The target is a ricin-type beta-trefoil lectin domain protein from Streptomyces luteireticuli, or possibly one domain of it.

Target sequence: MKLSMAAKTAATIGVTVLAATGLSATSASAATASVTIVKMGAYKCIDVPGSNAYRGAPVTFHDCNKTDAQKWQLDNSTGELKNADGTMCIDAPGNNFQNGAHLQMWDCNGGKNQKWAWSSGQIVSQQKAANGKNMCWDALDGRTDNGTPVGLWECGPAPVAFSNQDFGMSLR

Starting binder, an 81-residue minibinder: MVEEELLEKIKSNPGLRKLAEKFGFDPDKIDDAEELAYLRMDLGRAVGIPEEVAENPEEFKRFVEEHPDELNEKAEEYLNQ

The site combined target strand residues, including V38 and Y43, with loops bearing M40, G41, F162 and D166. Nothing was measured: all structures and binding effects came from computation.

## A37→R

Binder A37, in helix 3, had no steady target contact. With A37→R, the binder appeared to bind more tightly in the model, and this mutant became the baseline. The arginine lay against target L171, and binder D31 gained a salt bridge with target K66. Binder E34 and Y38 lost hydrogen bonds to target S170, and E34 its salt bridge with target R172. The longer reach probably outweighed those losses.

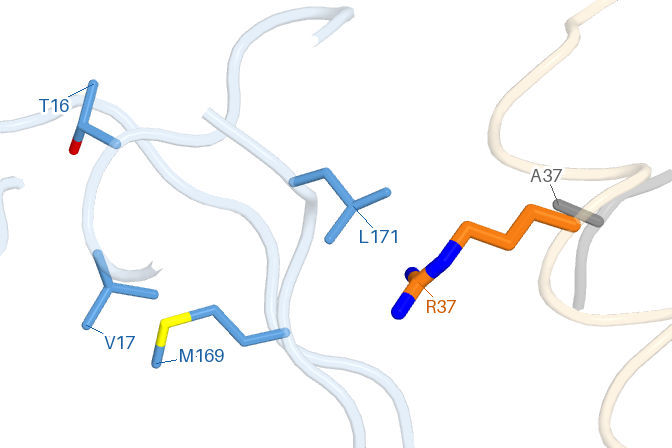
A37→R near target M169 and L171, with the old side chain gray, the new one orange and target residues blue. The close-ups each come from a single predicted structure, whose polar contacts are dashed; a bond that most other predictions lack is treated as absent in the text.

## Y78→Q

Binder Y78, in helix 6, rested on target F162. Y78→Q was compared with the baseline, and its predicted binding was worse. Glutamine made no steady contact, and the D31 salt bridge disappeared. Losing ring-to-ring packing was a likely cause.

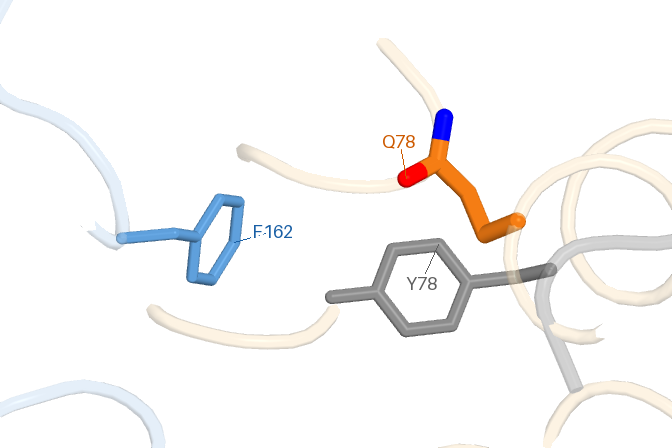
Y78→Q beside target F162.

## Y38→F + Y78→R

Binder Y38, in helix 3, touched target V38, M40, Y43 and G168 and hydrogen-bonded to the backbone at M169 and S170; binder Y78 touched target F162. According to the prediction, Y38→F + Y78→R held the target better, and both changes were kept. F38 packed against all six residues without hydrogen bonds, while R78 only grazed F162. The largely nonpolar patch may have suited phenylalanine, but neither change was tested alone.

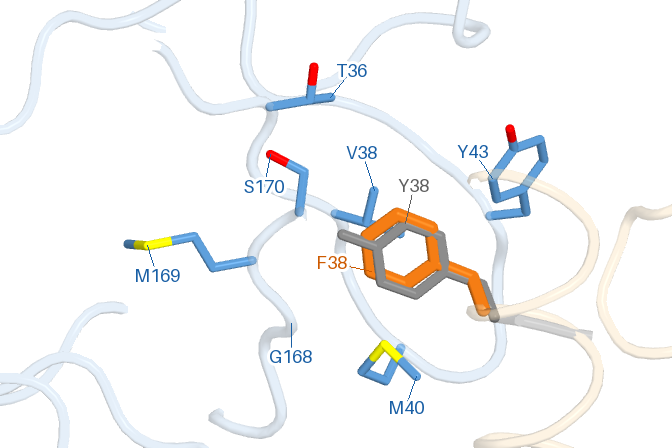
Y38→F among target V38, M40, Y43, G168, M169 and S170.

## G24→F

Binder G24, in a loop, brushed target A42 and Y43. With G24→F, predicted affinity fell sharply. No reliable complex emerged. The ring may have lacked room, or the loop may have needed glycine's flexibility.

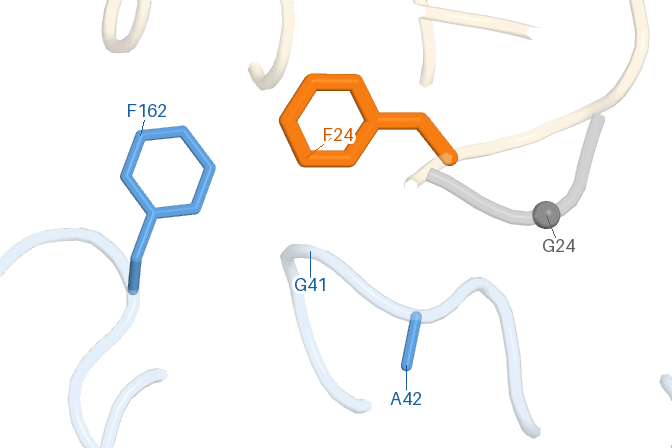
G24→F, overlaid on the earlier pose, near target G41, A42 and F162.

## K22→F + F23→I

In binder helix 2, K22 grazed target G41, while F23 touched G41 and F162 and shared a backbone hydrogen bond with target Y43. Given K22→F + F23→I, the binder was expected to bind far worse. F22 found no steady partner. I23 touched target G41, A42 and F162 but lacked the hydrogen bond, and binder R45 left F162. Branched isoleucine may have disturbed the backbone pairing, though either change could have been responsible.

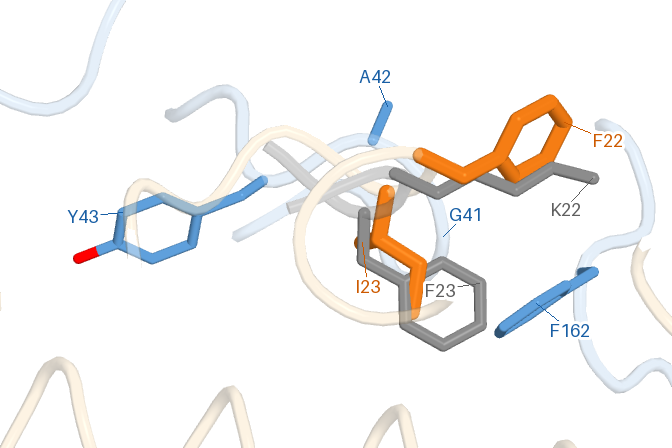
K22→F + F23→I near target G41, A42, Y43 and F162.

## F25→L

Binder F25, in the loop, leaned on target Y43. With F25→L, modelled binding appeared much weaker. Leucine still reached Y43, but binder R37 lost target M169 and L171, and binder D32 lost target K66. A flat ring probably seated this region better.

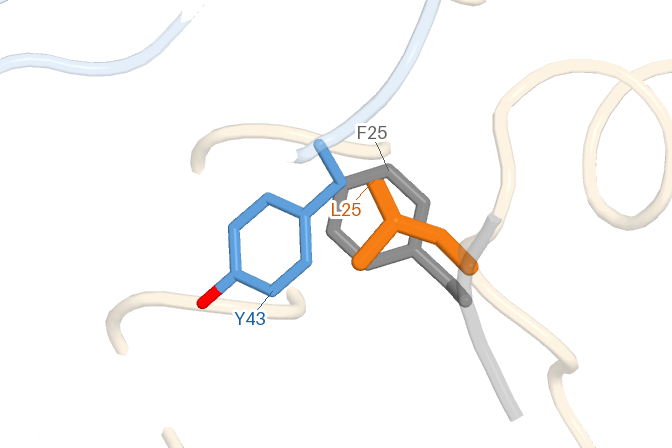
F25→L beside target Y43.

## F23→Y + F25→Y

Binder F23 touched target G41 and F162 and paired with the Y43 backbone; binder F25 rested on target Y43. F23→Y + F25→Y was predicted to bind better and became the baseline. Both tyrosines kept those contacts, and binder R78 now packed against target F162. That may have helped, but neither hydroxyl gained a hydrogen bond to the target, and their contributions were not separated.

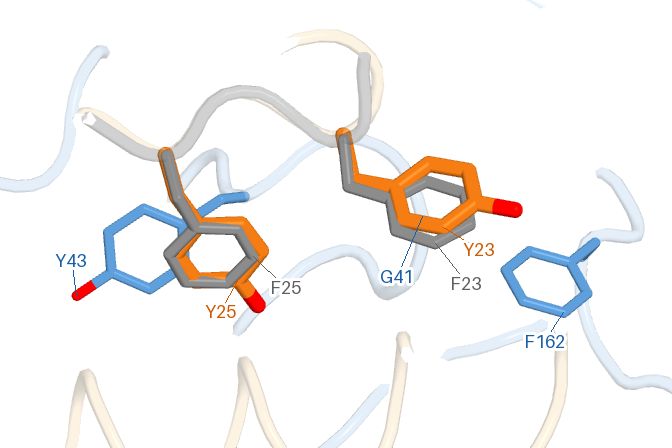
F23→Y + F25→Y against target G41, Y43 and F162.

## Y23→A + R45→K

Binder Y23 touched target G41, F162 and the Y43 backbone. Binder R45, in helix 3, touched target A161 and F162 and formed a salt bridge with D166. The prediction left Y23→A + R45→K about level with the baseline, which was retained. A23 kept its contacts and added a backbone bond to target A42. K45 kept the salt bridge and A161 but traded F162 for target V160. Binder L19 and D42 met F162 as R78 left it, perhaps offsetting the missing ring.

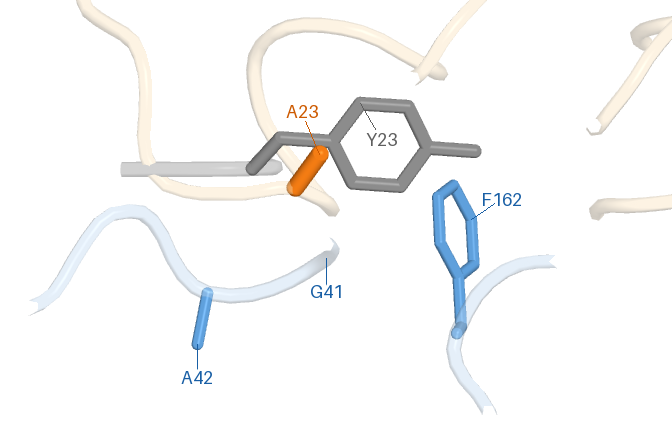
Y23→A near target G41, A42 and F162.

## Y23→A

Here binder Y23, which lay against target G41 and F162, was changed alone. With Y23→A, computed affinity slipped. Alanine made the same contacts as before, while binder R45 and R78 both lost target F162. The ring therefore seemed useful, and lysine at 45 had apparently compensated for its absence in the previous mutant.

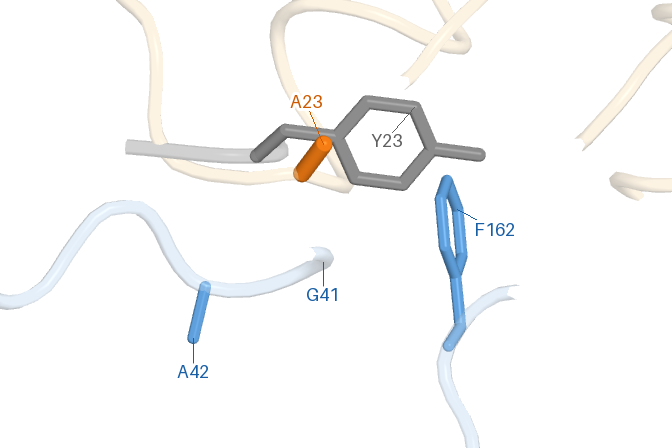
Y23→A, made alone, near target G41, A42 and F162.

## R78→Q

Binder R78 lay against target F162. Given R78→Q, the binder was expected to bind worse. Glutamine again made no steady contact. Tyrosine and arginine both offer long side chains with flat ends, which probably reached this ring more readily.

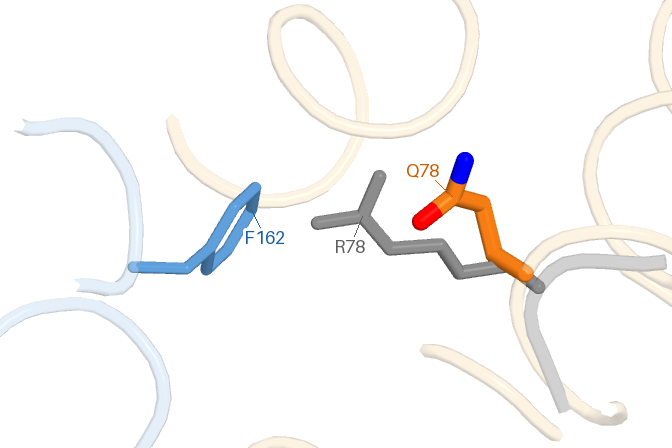
R78→Q beside target F162.

## G24→L + D32→Q

Binder G24 grazed target A42 and Y43, and binder D32, also in a loop, touched target K66. With G24→L + D32→Q, predicted binding appeared far weaker, and no dependable pose was found. This echoed G24→F, suggesting that bulk at 24 was poorly tolerated, although removing a negative charge near K66 may have contributed.

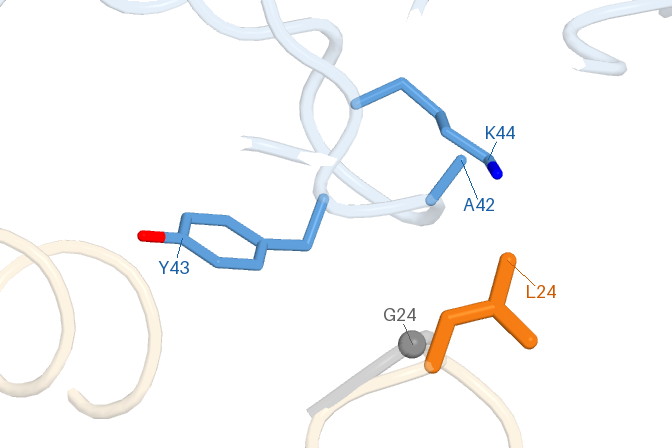
G24→L, overlaid on the earlier pose, near target A42, Y43 and K44.

## R45→Y + A46→F

Binder R45 touched target A161 and F162 and paired with D166, while neighbouring A46 touched F162. The computed binding of R45→Y + A46→F was judged far worse. Its placement was uncertain. Tyrosine could not supply the salt bridge, and the added rings may have crowded target F162.

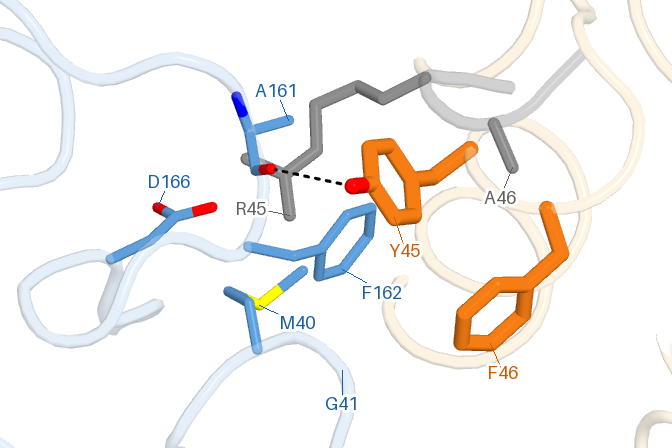
R45→Y + A46→F near target A161, F162 and D166.

## Y23→W

Binder Y23 touched target G41 and F162 and bonded to the Y43 backbone. According to the prediction, Y23→W made the binder worse at holding the target. Tryptophan kept all these contacts, so they did not explain the decline; its larger ring may have fitted less well.

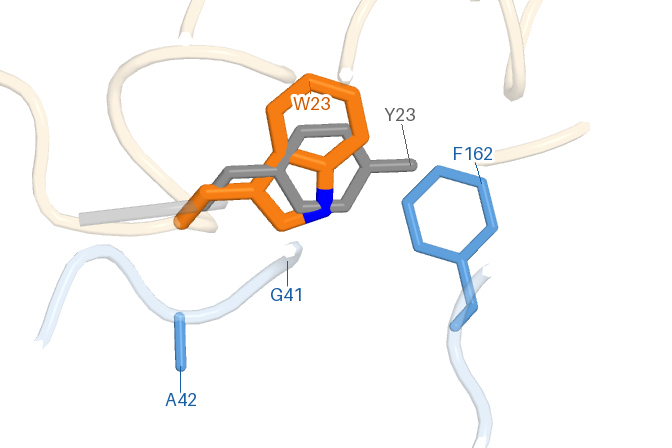
Y23→W near target G41, A42 and F162.

## M41→D

Binder M41, in helix 3, made only glancing contact with target M40. With M41→D, predicted affinity dropped. Aspartate also just grazed M40, and binder R37 lost target L171. A charge beside nonpolar surface, or aspartate's weak helix preference, could have been the cost.

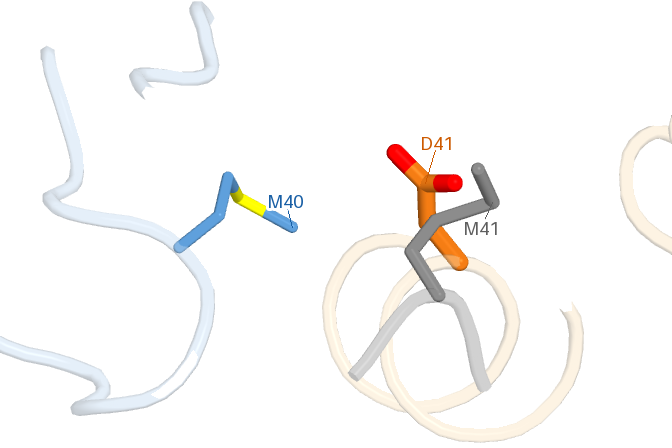
M41→D beside target M40.

## E35→I

Binder E35, in helix 3, rested on target Y43. Given E35→I, the binder was expected to bind much worse. Isoleucine still touched Y43, but binder F38 no longer did. The branched side chain may have disrupted packing around that ring.

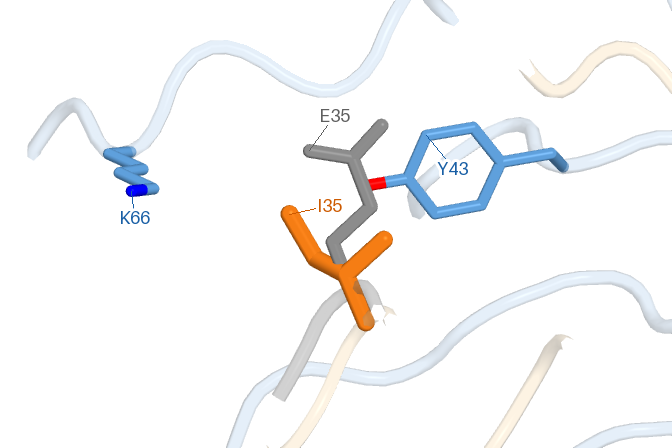
E35→I near target Y43 and K66.

## Y23→L + F38→L

Binder Y23 touched target G41, F162 and the Y43 backbone; binder F38 covered the patch from target V38 to S170. With Y23→L + F38→L, modelled binding appeared far weaker. L23 kept its contacts, but L38 reached only target V38 and M40, and binder R37 lost target L171. Leucine was probably too small for the patch, although the change at 23 may also have mattered.

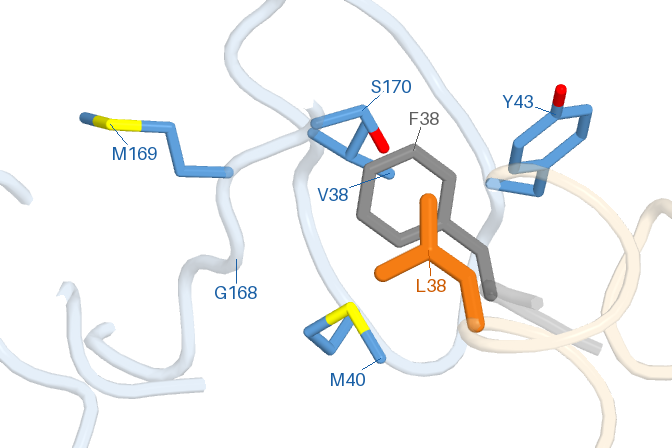
F38→L among target V38, M40, Y43, G168, M169 and S170.

## What the predictions favored

The best design carried F23→Y + F25→Y + A37→R + Y38→F + Y78→R. Its modelled interface was confident, and its predicted binding far exceeded that of the starting binder.

Final sequence: MVEEELLEKIKSNPGLRKLAEKYGYDPDKIDDAEELRFLRMDLGRAVGIPEEVAENPEEFKRFVEEHPDELNEKAEERLNQ

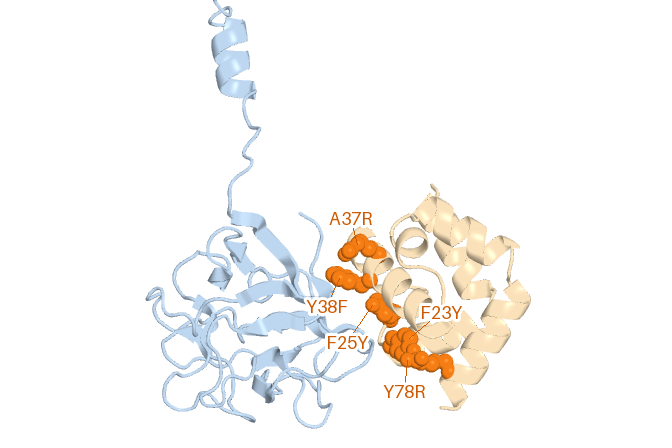
The final complex, with the target pale blue, the binder pale orange and changed side chains as orange spheres.

The predictions favored a binder with phenylalanine at 38, spanning target V38, M40, Y43 and G168 to S170, and arginine at 37, reaching target M169 and L171. Single aromatic rings suited binder positions 23 and 25, against target G41, F162 and Y43. Target F162 was best served with arginine or tyrosine at binder 78, and the best design kept a small A46 beside it and a positive residue at 45 facing target D166.

They also favored keeping binder G24, E35 and M41. Changes to avoid were bulk at 24, paired rings at 45 and 46, tryptophan or a lone alanine change at 23, aspartate at 41, isoleucine at 35 and glutamine at 78. Every mutant that replaced an interface ring with leucine or isoleucine was predicted to bind far worse.